# Variants of a minibinder against a DUF4160 domain-containing protein

The target is a DUF4160 domain-containing protein from Caulobacteraceae.

Target sequence: MPTIAFFYGIAIRMYFNDHAPAHVHAYHGGLEARFDIATGKMIDGRLGRKQRKIVENWILMYGRELNAAWTAVRNDETPERIPGPDTDHDI

Starting binder sequence: QNLLSNITADEDDGSFIFWARYEVDGKPKEVWVMYDEGELTQSYNVNESVEDLVKEFLEKMKEAAKIKNVKERLELFKKLSEEFVEKLKKRLQ

Modelled complex:
């Protein structure tokens, strides 16, 4: 299960040959939730309130890239990494 | 230069996220603003030609963050963000 993005301490992963609808798994703080790629909405599971909103916003911003990644994992191919928000303020 | 942006706003807890992304010469550029639990977090990586516009936007967001009424604050955040996106689109054309 490749990690395709990481931001705000949230790991985004896809599973090879997973069932429709197209989705991602988000992991943070020992919690896991699945999110629909087309809508950005949480399907099931649990995630912190702030993390859920960040993931929902991110999915909508990267919908094209996420659909390409889903196609890759459906074909047993390694998906490309996707950028997340730059929230590291160590300026 | 394909500019994309999104707003997430929640009247129940007062949280707000604005994110914009685009490219200059194949390099990713972005502006990020998040308000939650009274804290405004901002970051950006932009080209020099729009830096004045971005700094002006972020300063307006700092002033808007002082509004105590949740609905009024979120509406102003949204207005400022939408106006910024329009100005940014014109600068990037």
């Amino acid at each position: 299960m490749p990690t395709i993005a990481f931001f705000y301490g949230i790991a985004i992963r896809m599973y090879f040959n997973d069932h429709a609808p197209a989705h991602v798994h988000a992991y943070h703080g020992g919690l896991e939730a699945r999110f629909d790629i087309a809508t950005g909405k949480m399907i099931d599971g649990r995630l912190g309130r702030k993390q859920r909103k960040i993931v929902e916003n991110w999915i909508l911003m990267y919908g094209r890239e996420l659909n390409a990644a889903w196609t890759a994992v459906r074909n047993d191919e390694t998906p490309e990494r996707i950028p997340g928000p730059d929230t590291d303020h160590d300026i | 230069q394909n500019l994309l942006s999104n707003i997430t706003a929640d009247e129940d807890d007062g949280s707000f996220i604005f994110w914009a992304r685009y490219e200059v010469d194949g390099k990713p550029k972005e502006v990020w603003v998040m308000y939650d639990e009274g804290e405004l977090t901002q970051s950006y990586n932009v080209n020099e030609s729009v830096e004045d516009l971005v700094k002006e936007f972020l300063e307006k967001m700092k002033e808007a963050a002082k509004i105590k009424n949740v609905k009024e604050r979120l509406e102003l955040f949204k207005k400022l963000s939408e106006e910024f996106v329009e100005k940014l689109k014109k600068r990037l054309q």

All structures and binding outcomes described here come from prediction, and none has been measured.

## 1. Leu4Phe/Asp13Ser

In the starting design, which is the first template, binder Leu4 grazes target Met61, while Asp13 forms salt bridges from a loop to target Arg49 and Lys53. The Leu4Phe/Asp13Ser variant ranks worse and is set aside. Phe4 finds no stable partner, Ser13 only brushes Lys53, and the binder shifts. Lost charge pairing is a plausible cause, although the two changes are not tested separately.

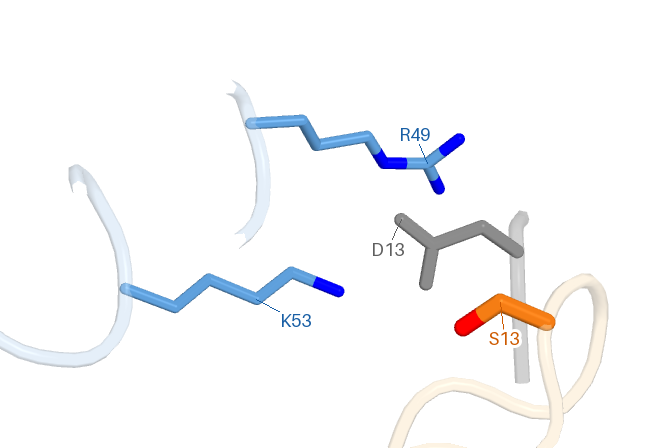
Asp13Ser, with the old side chain in gray, the new one in orange, and target Arg49 and Lys53 in blue. Dashes in these pictures mark polar contacts in a single prediction; only those that persist from model to model count as bonds in the text.

## 2. Asp36His

Asp36His replaces a residue on binder strand 3 that pairs with target Arg49 and lies against target Lys50. Predicted binding is much stronger, and this variant becomes the template. His36 keeps only the Lys50 contact, but the binder settles differently: its Asn6 and Trp19 gain hydrogen bonds to target Asn57, and its Asp10 now pairs with Arg49. The gain may owe more to this repositioning than to the histidine's own contact.

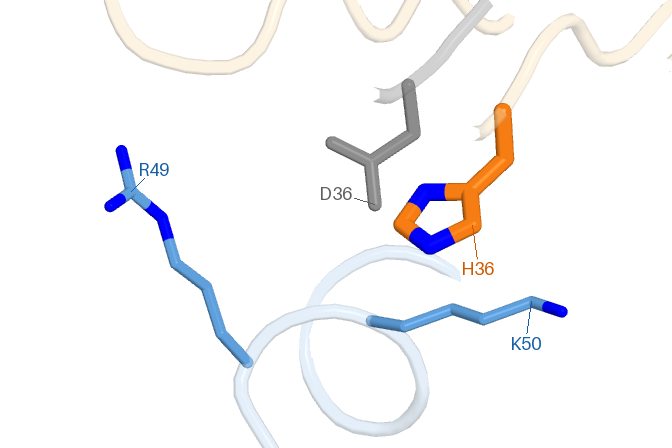
Asp36His beside target Arg49 and Lys50.

## 3. Asn6Tyr

Asn6, on binder strand 1, hydrogen-bonds to target Asn57. With Asn6Tyr the design ranks far worse than the template. The binder cannot be placed with confidence, so its new contacts are unknown. A bulky ring may not fit where the small amide meets the target helix.

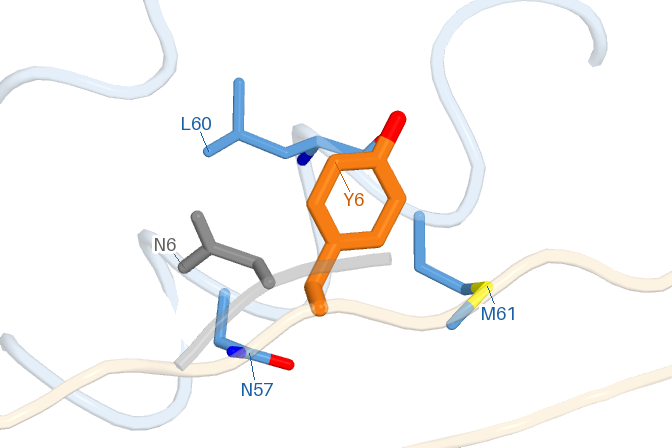
Asn6Tyr with target Asn57, Leu60 and Met61.

## 4. Trp19Ile/Trp32Tyr

Trp19Ile/Trp32Tyr changes binder tryptophans on strands 2 and 3. Trp19 hydrogen-bonds to the side chain and backbone of target Asn57 and rests on Asn57, Leu60 and Met61. Trp32 hydrogen-bonds to target Tyr8 and touches Ile54, Asn57, Met61 and Pro85. Predicted binding is far weaker, and no reliable arrangement of the complex emerges. Removing both indoles probably strips away much of the buried surface, though this variant cannot apportion the loss.

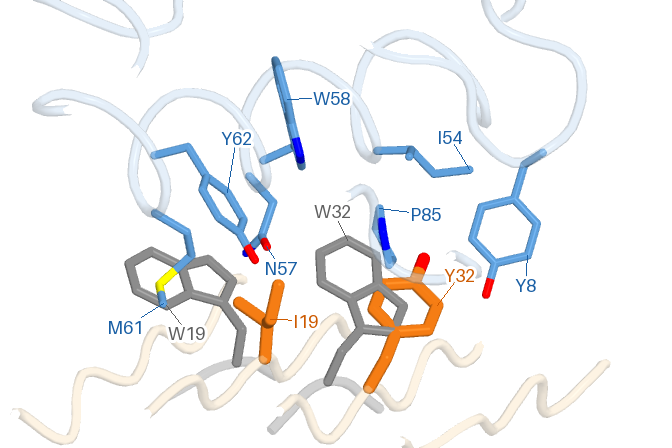
Trp19Ile/Trp32Tyr among target residues including Tyr8, Ile54, Asn57, Met61 and Pro85.

## 5. Trp19Tyr

Trp19Tyr puts a smaller aromatic group in place of the binder indole that bonds to target Asn57 and covers Leu60 and Met61. The variant ranks far worse. Tyr19 contacts target Asn57, Trp58, Met61 and Pro85, but lacks the hydrogen bonds and the Leu60 contact, and binder Trp32 loses touch with Asn57 and Met61. An aromatic ring alone appears insufficient here.

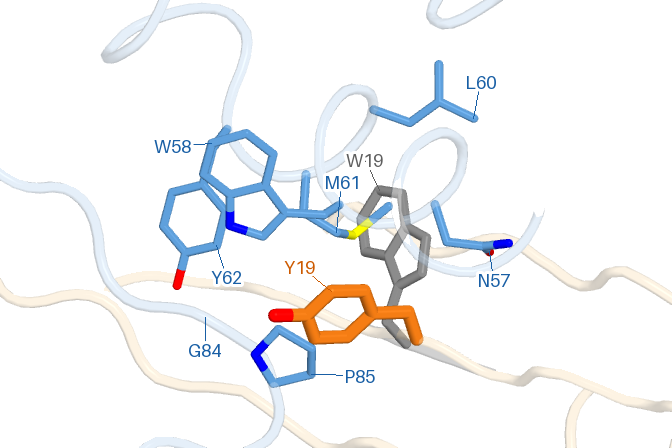
Trp19Tyr with target residues including Asn57, Trp58, Leu60, Met61 and Pro85.

## 6. Ile17His

Ile17, on binder strand 2, sits against target Lys53, Ile54 and Asn57. Ile17His makes predicted binding much weaker. His17 touches the same residues, while binder Asp10 loses its packing against Lys53 and binder Trp19 loses a hydrogen bond to Asn57. A flat, polar imidazole is probably a poor substitute for a branched hydrocarbon next to Ile54.

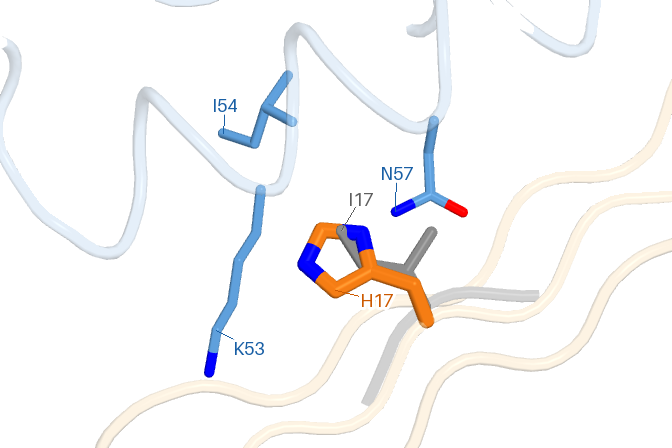
Ile17His against target Lys53, Ile54 and Asn57.

## 7. Trp32Phe

Trp32Phe alters the binder residue that bonds to target Tyr8 and contacts Ile54, Asn57, Met61 and Pro85. This variant ranks worse than the template. Phe32 touches only Tyr8 and Pro85, the binder moves, and its Asn6 and Trp19 lose hydrogen bonds to Asn57. Phenylalanine is smaller and has no ring NH to donate, which may leave this part of the sheet less firmly positioned.

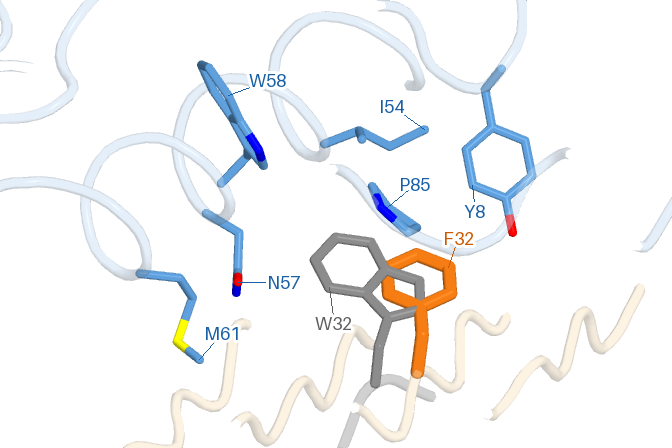
Trp32Phe with target Tyr8, Ile54, Asn57, Trp58, Met61 and Pro85.

## 8. Ser15Tyr

Binder Ser15, on strand 2, hydrogen-bonds to target Lys53, and Ser15Tyr greatly enlarges it. Much weaker binding is predicted. The ring lies against Lys53 without the hydrogen bond, and binder Asp10 and Asp13 both lose their salt bridges to that lysine. Tyrosine seems to crowd Lys53 away from its acidic partners.

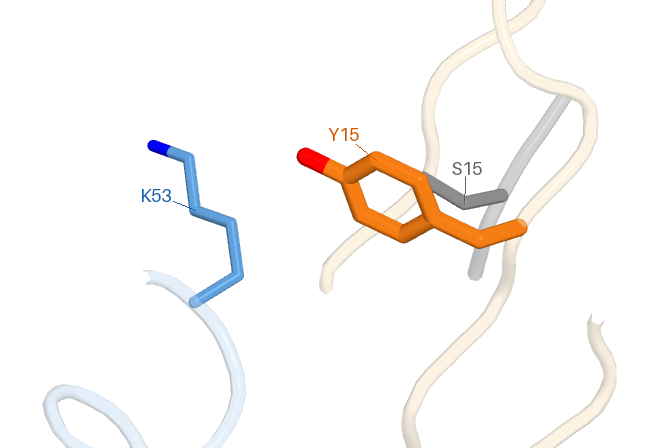
Ser15Tyr next to target Lys53.

## 9. Trp19Ile

Trp19Ile now appears alone, replacing the binder indole that meets target Asn57, Leu60 and Met61. It ranks far worse. Ile19 still touches Asn57 and Met61 but makes no hydrogen bonds and misses Leu60, and the binder shifts, gaining contacts with the target's Pro83 to Pro85 stretch. Hydrophobicity apparently cannot replace the indole's reach and donor group. This change is therefore costly even without the Trp32Tyr of variant 4.

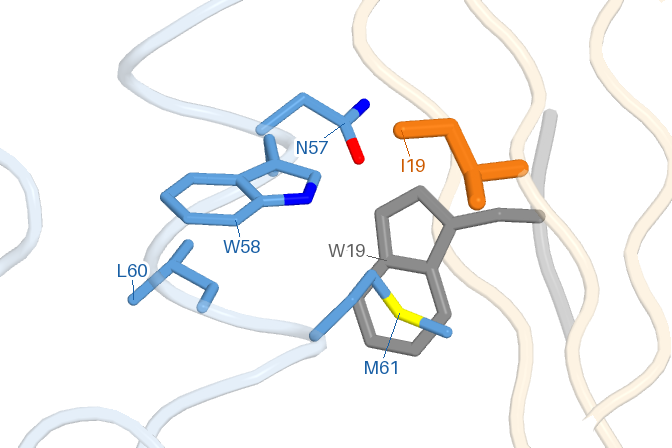
Trp19Ile with target Asn57, Trp58, Leu60 and Met61.

## 10. Val31Asp/Tyr44Phe

Val31Asp/Tyr44Phe changes binder residues on strands 3 and 4 that only skim target Met61 and His89, respectively. Predicted binding is far weaker, and the binder's placement becomes uncertain. Such marginal contacts do not explain the result. Aspartate is a poor strand former and might disturb the binder's sheet, but neither change is isolated.

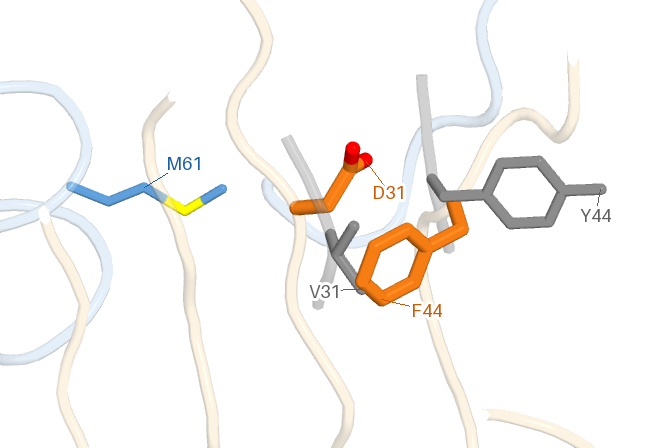
Val31Asp/Tyr44Phe laid onto the template's pose, with target Met61.

## 11. Trp19His

Trp19His retains a ring nitrogen at the binder position that bonds to target Asn57 and spans Leu60 and Met61. The design ranks far worse. His19 does hydrogen-bond to Asn57, but its packing is limited to Met61, and binder Asn6 loses its own bond to Asn57. Together with the tyrosine and isoleucine variants, this suggests that position 19 needs both a well-placed donor and a broad nonpolar face.

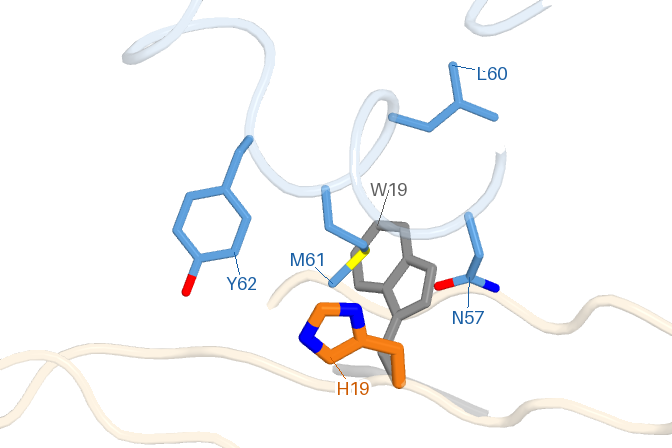
Trp19His with target Asn57, Leu60, Met61 and Tyr62.

## 12. Asp12Glu/Thr41Asn

Binder Asp12, in a loop, scarcely reaches target Arg49, and binder Thr41, on strand 4, hydrogen-bonds to target Tyr8. Asp12Glu/Thr41Asn ranks better, and both changes join His36 in the template. Glu12 forms a salt bridge with Arg49, while Asn41 touches Tyr8 without the hydrogen bond. Glutamate's longer reach is a plausible source of the gain, but the credit cannot be assigned to either change alone.

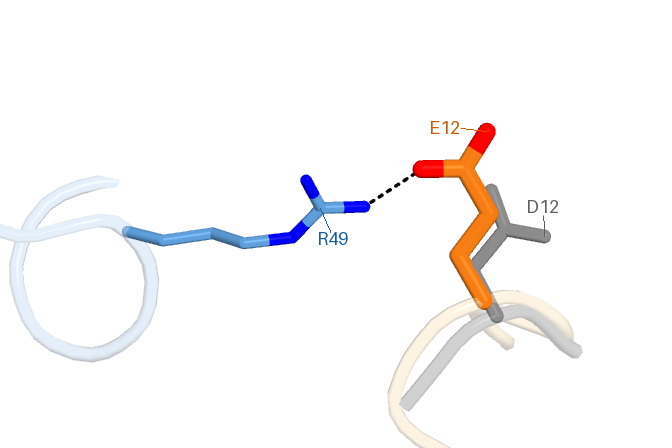
Asp12Glu beside target Arg49.

## 13. Glu30Arg

Glu30Arg reverses the charge of a residue on binder strand 3 that contacts target Met61 and hydrogen-bonds to Tyr62. Predicted binding is stronger, and the change is carried forward. Arg30 keeps the Met61 contact and extends along target Asp86 and Thr87, bonding to the Thr87 backbone and pairing with Asp88. Binder Ser43 gains a hydrogen bond to the Asp86 backbone, and binder Trp32 trades target Ile54 and Met61 for Asp86. A long, positive side chain probably suits this acidic loop better than a carboxylate does.

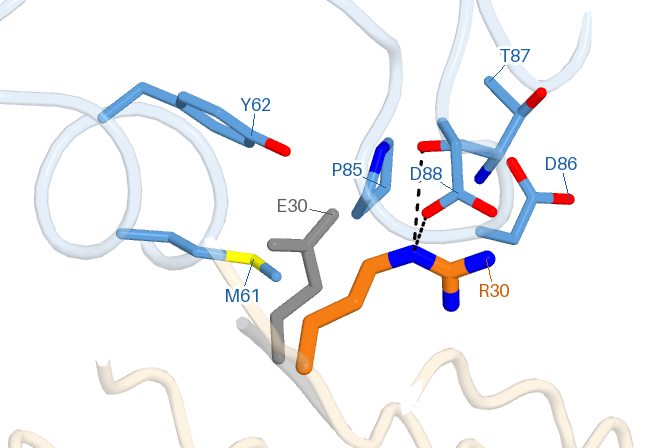
Glu30Arg with target Met61, Tyr62 and Pro85 through Asp88.

## 14. Asp10Tyr/Ser43Asn

Asp10, on binder strand 1, forms salt bridges with target Arg49 and Lys53, and Ser43, on strand 4, bonds to the backbone of target Asp86. Asp10Tyr/Ser43Asn ranks worse than the updated template. Tyr10 leans on Lys53 and hydrogen-bonds to target Asn57, while Asn43 merely touches Asp86. Binder Glu12 and Asp13 also lose their bridges to Arg49. Reduced charge pairing and the missing backbone bond could both contribute.

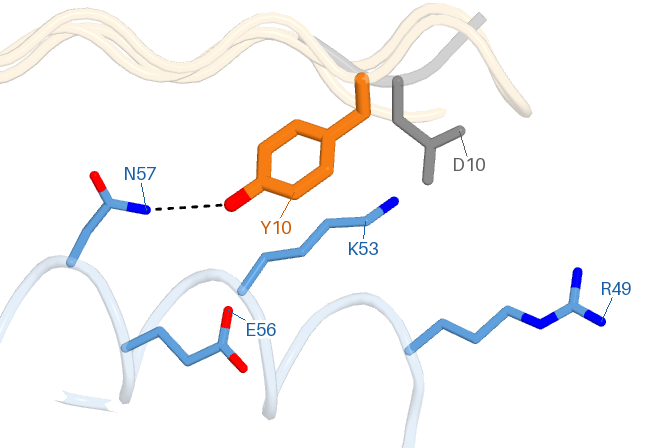
Asp10Tyr with target Arg49, Lys53, Glu56 and Asn57.

## 15. His36Asp

His36Asp restores the starting residue at a binder position that rests against target Lys50. Predicted binding is essentially unchanged, and the template keeps histidine. Asp36 retains the contact and adds a salt bridge to Lys50. The large gain in variant 2 thus seems to depend on context, perhaps because the changes adopted since then hold the binder in place with either residue.

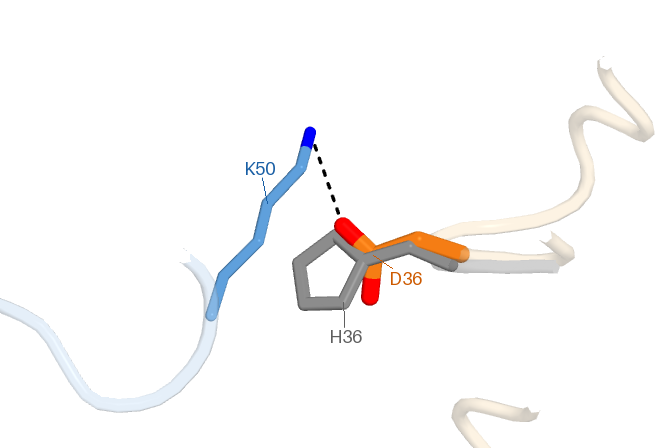
His36Asp next to target Lys50.

## 16. Asp10Ala/Trp32Lys

Asp10Ala/Trp32Lys replaces the binder carboxylate paired with target Arg49 and Lys53, along with the indole that bonds to target Tyr8 and contacts Asn57, Pro85 and Asp86. The variant ranks far worse and yields no dependable model of the complex. Losing salt bridges and aromatic packing together is the likely reason, with the share of each unresolved.

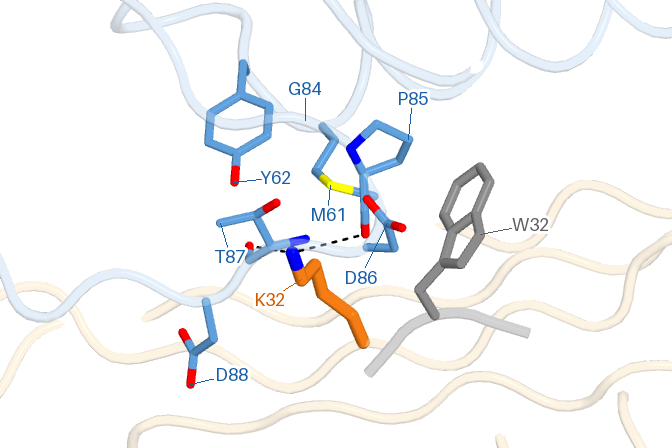
Trp32Lys with target Met61, Tyr62 and Gly84 through Asp88.

## Final design and target preferences

The best design is variant 13, which carries Asp12Glu/Glu30Arg/Asp36His/Thr41Asn. It ranks far better than the starting design, and its interface is predicted with confidence.

Final binder sequence: QNLLSNITADEEDGSFIFWARYEVDGKPKRVWVMYHEGELNQSYNVNESVEDLVKEFLEKMKEAAKIKNVKERLELFKKLSEEFVEKLKKRLQ

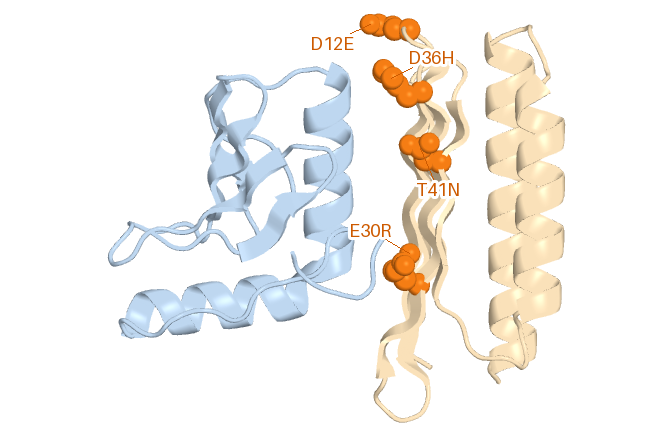
The final complex, with the target in pale blue, the binder in pale orange, and side chains that differ from the start as orange spheres.

The predictions favor a binder sheet that presents Ile17, Trp19 and Trp32 to the target surface around Tyr8, Ile54, Asn57, Leu60, Met61 and Pro85. Position 17 does better with isoleucine than with a polar ring. Positions 19 and 32 favor tryptophan, which combines broad packing with hydrogen bonds to target Asn57 and Tyr8, respectively. Small polar residues suit binder positions 6 and 15, where they bond to target Asn57 and Lys53.

Around this center, complementary charge is favored: acidic binder residues at 10, 12 and 13 facing target Arg49 and Lys53, and arginine at 30 facing the target loop from Asp86 to Asp88. In the final setting, binder position 36 accepts histidine or aspartate. The predictions argue against shrinking either tryptophan or placing bulky rings at 6 and 15. On the less direct evidence of paired changes, they also discourage thinning the acidic cluster or putting a charge at strand position 31.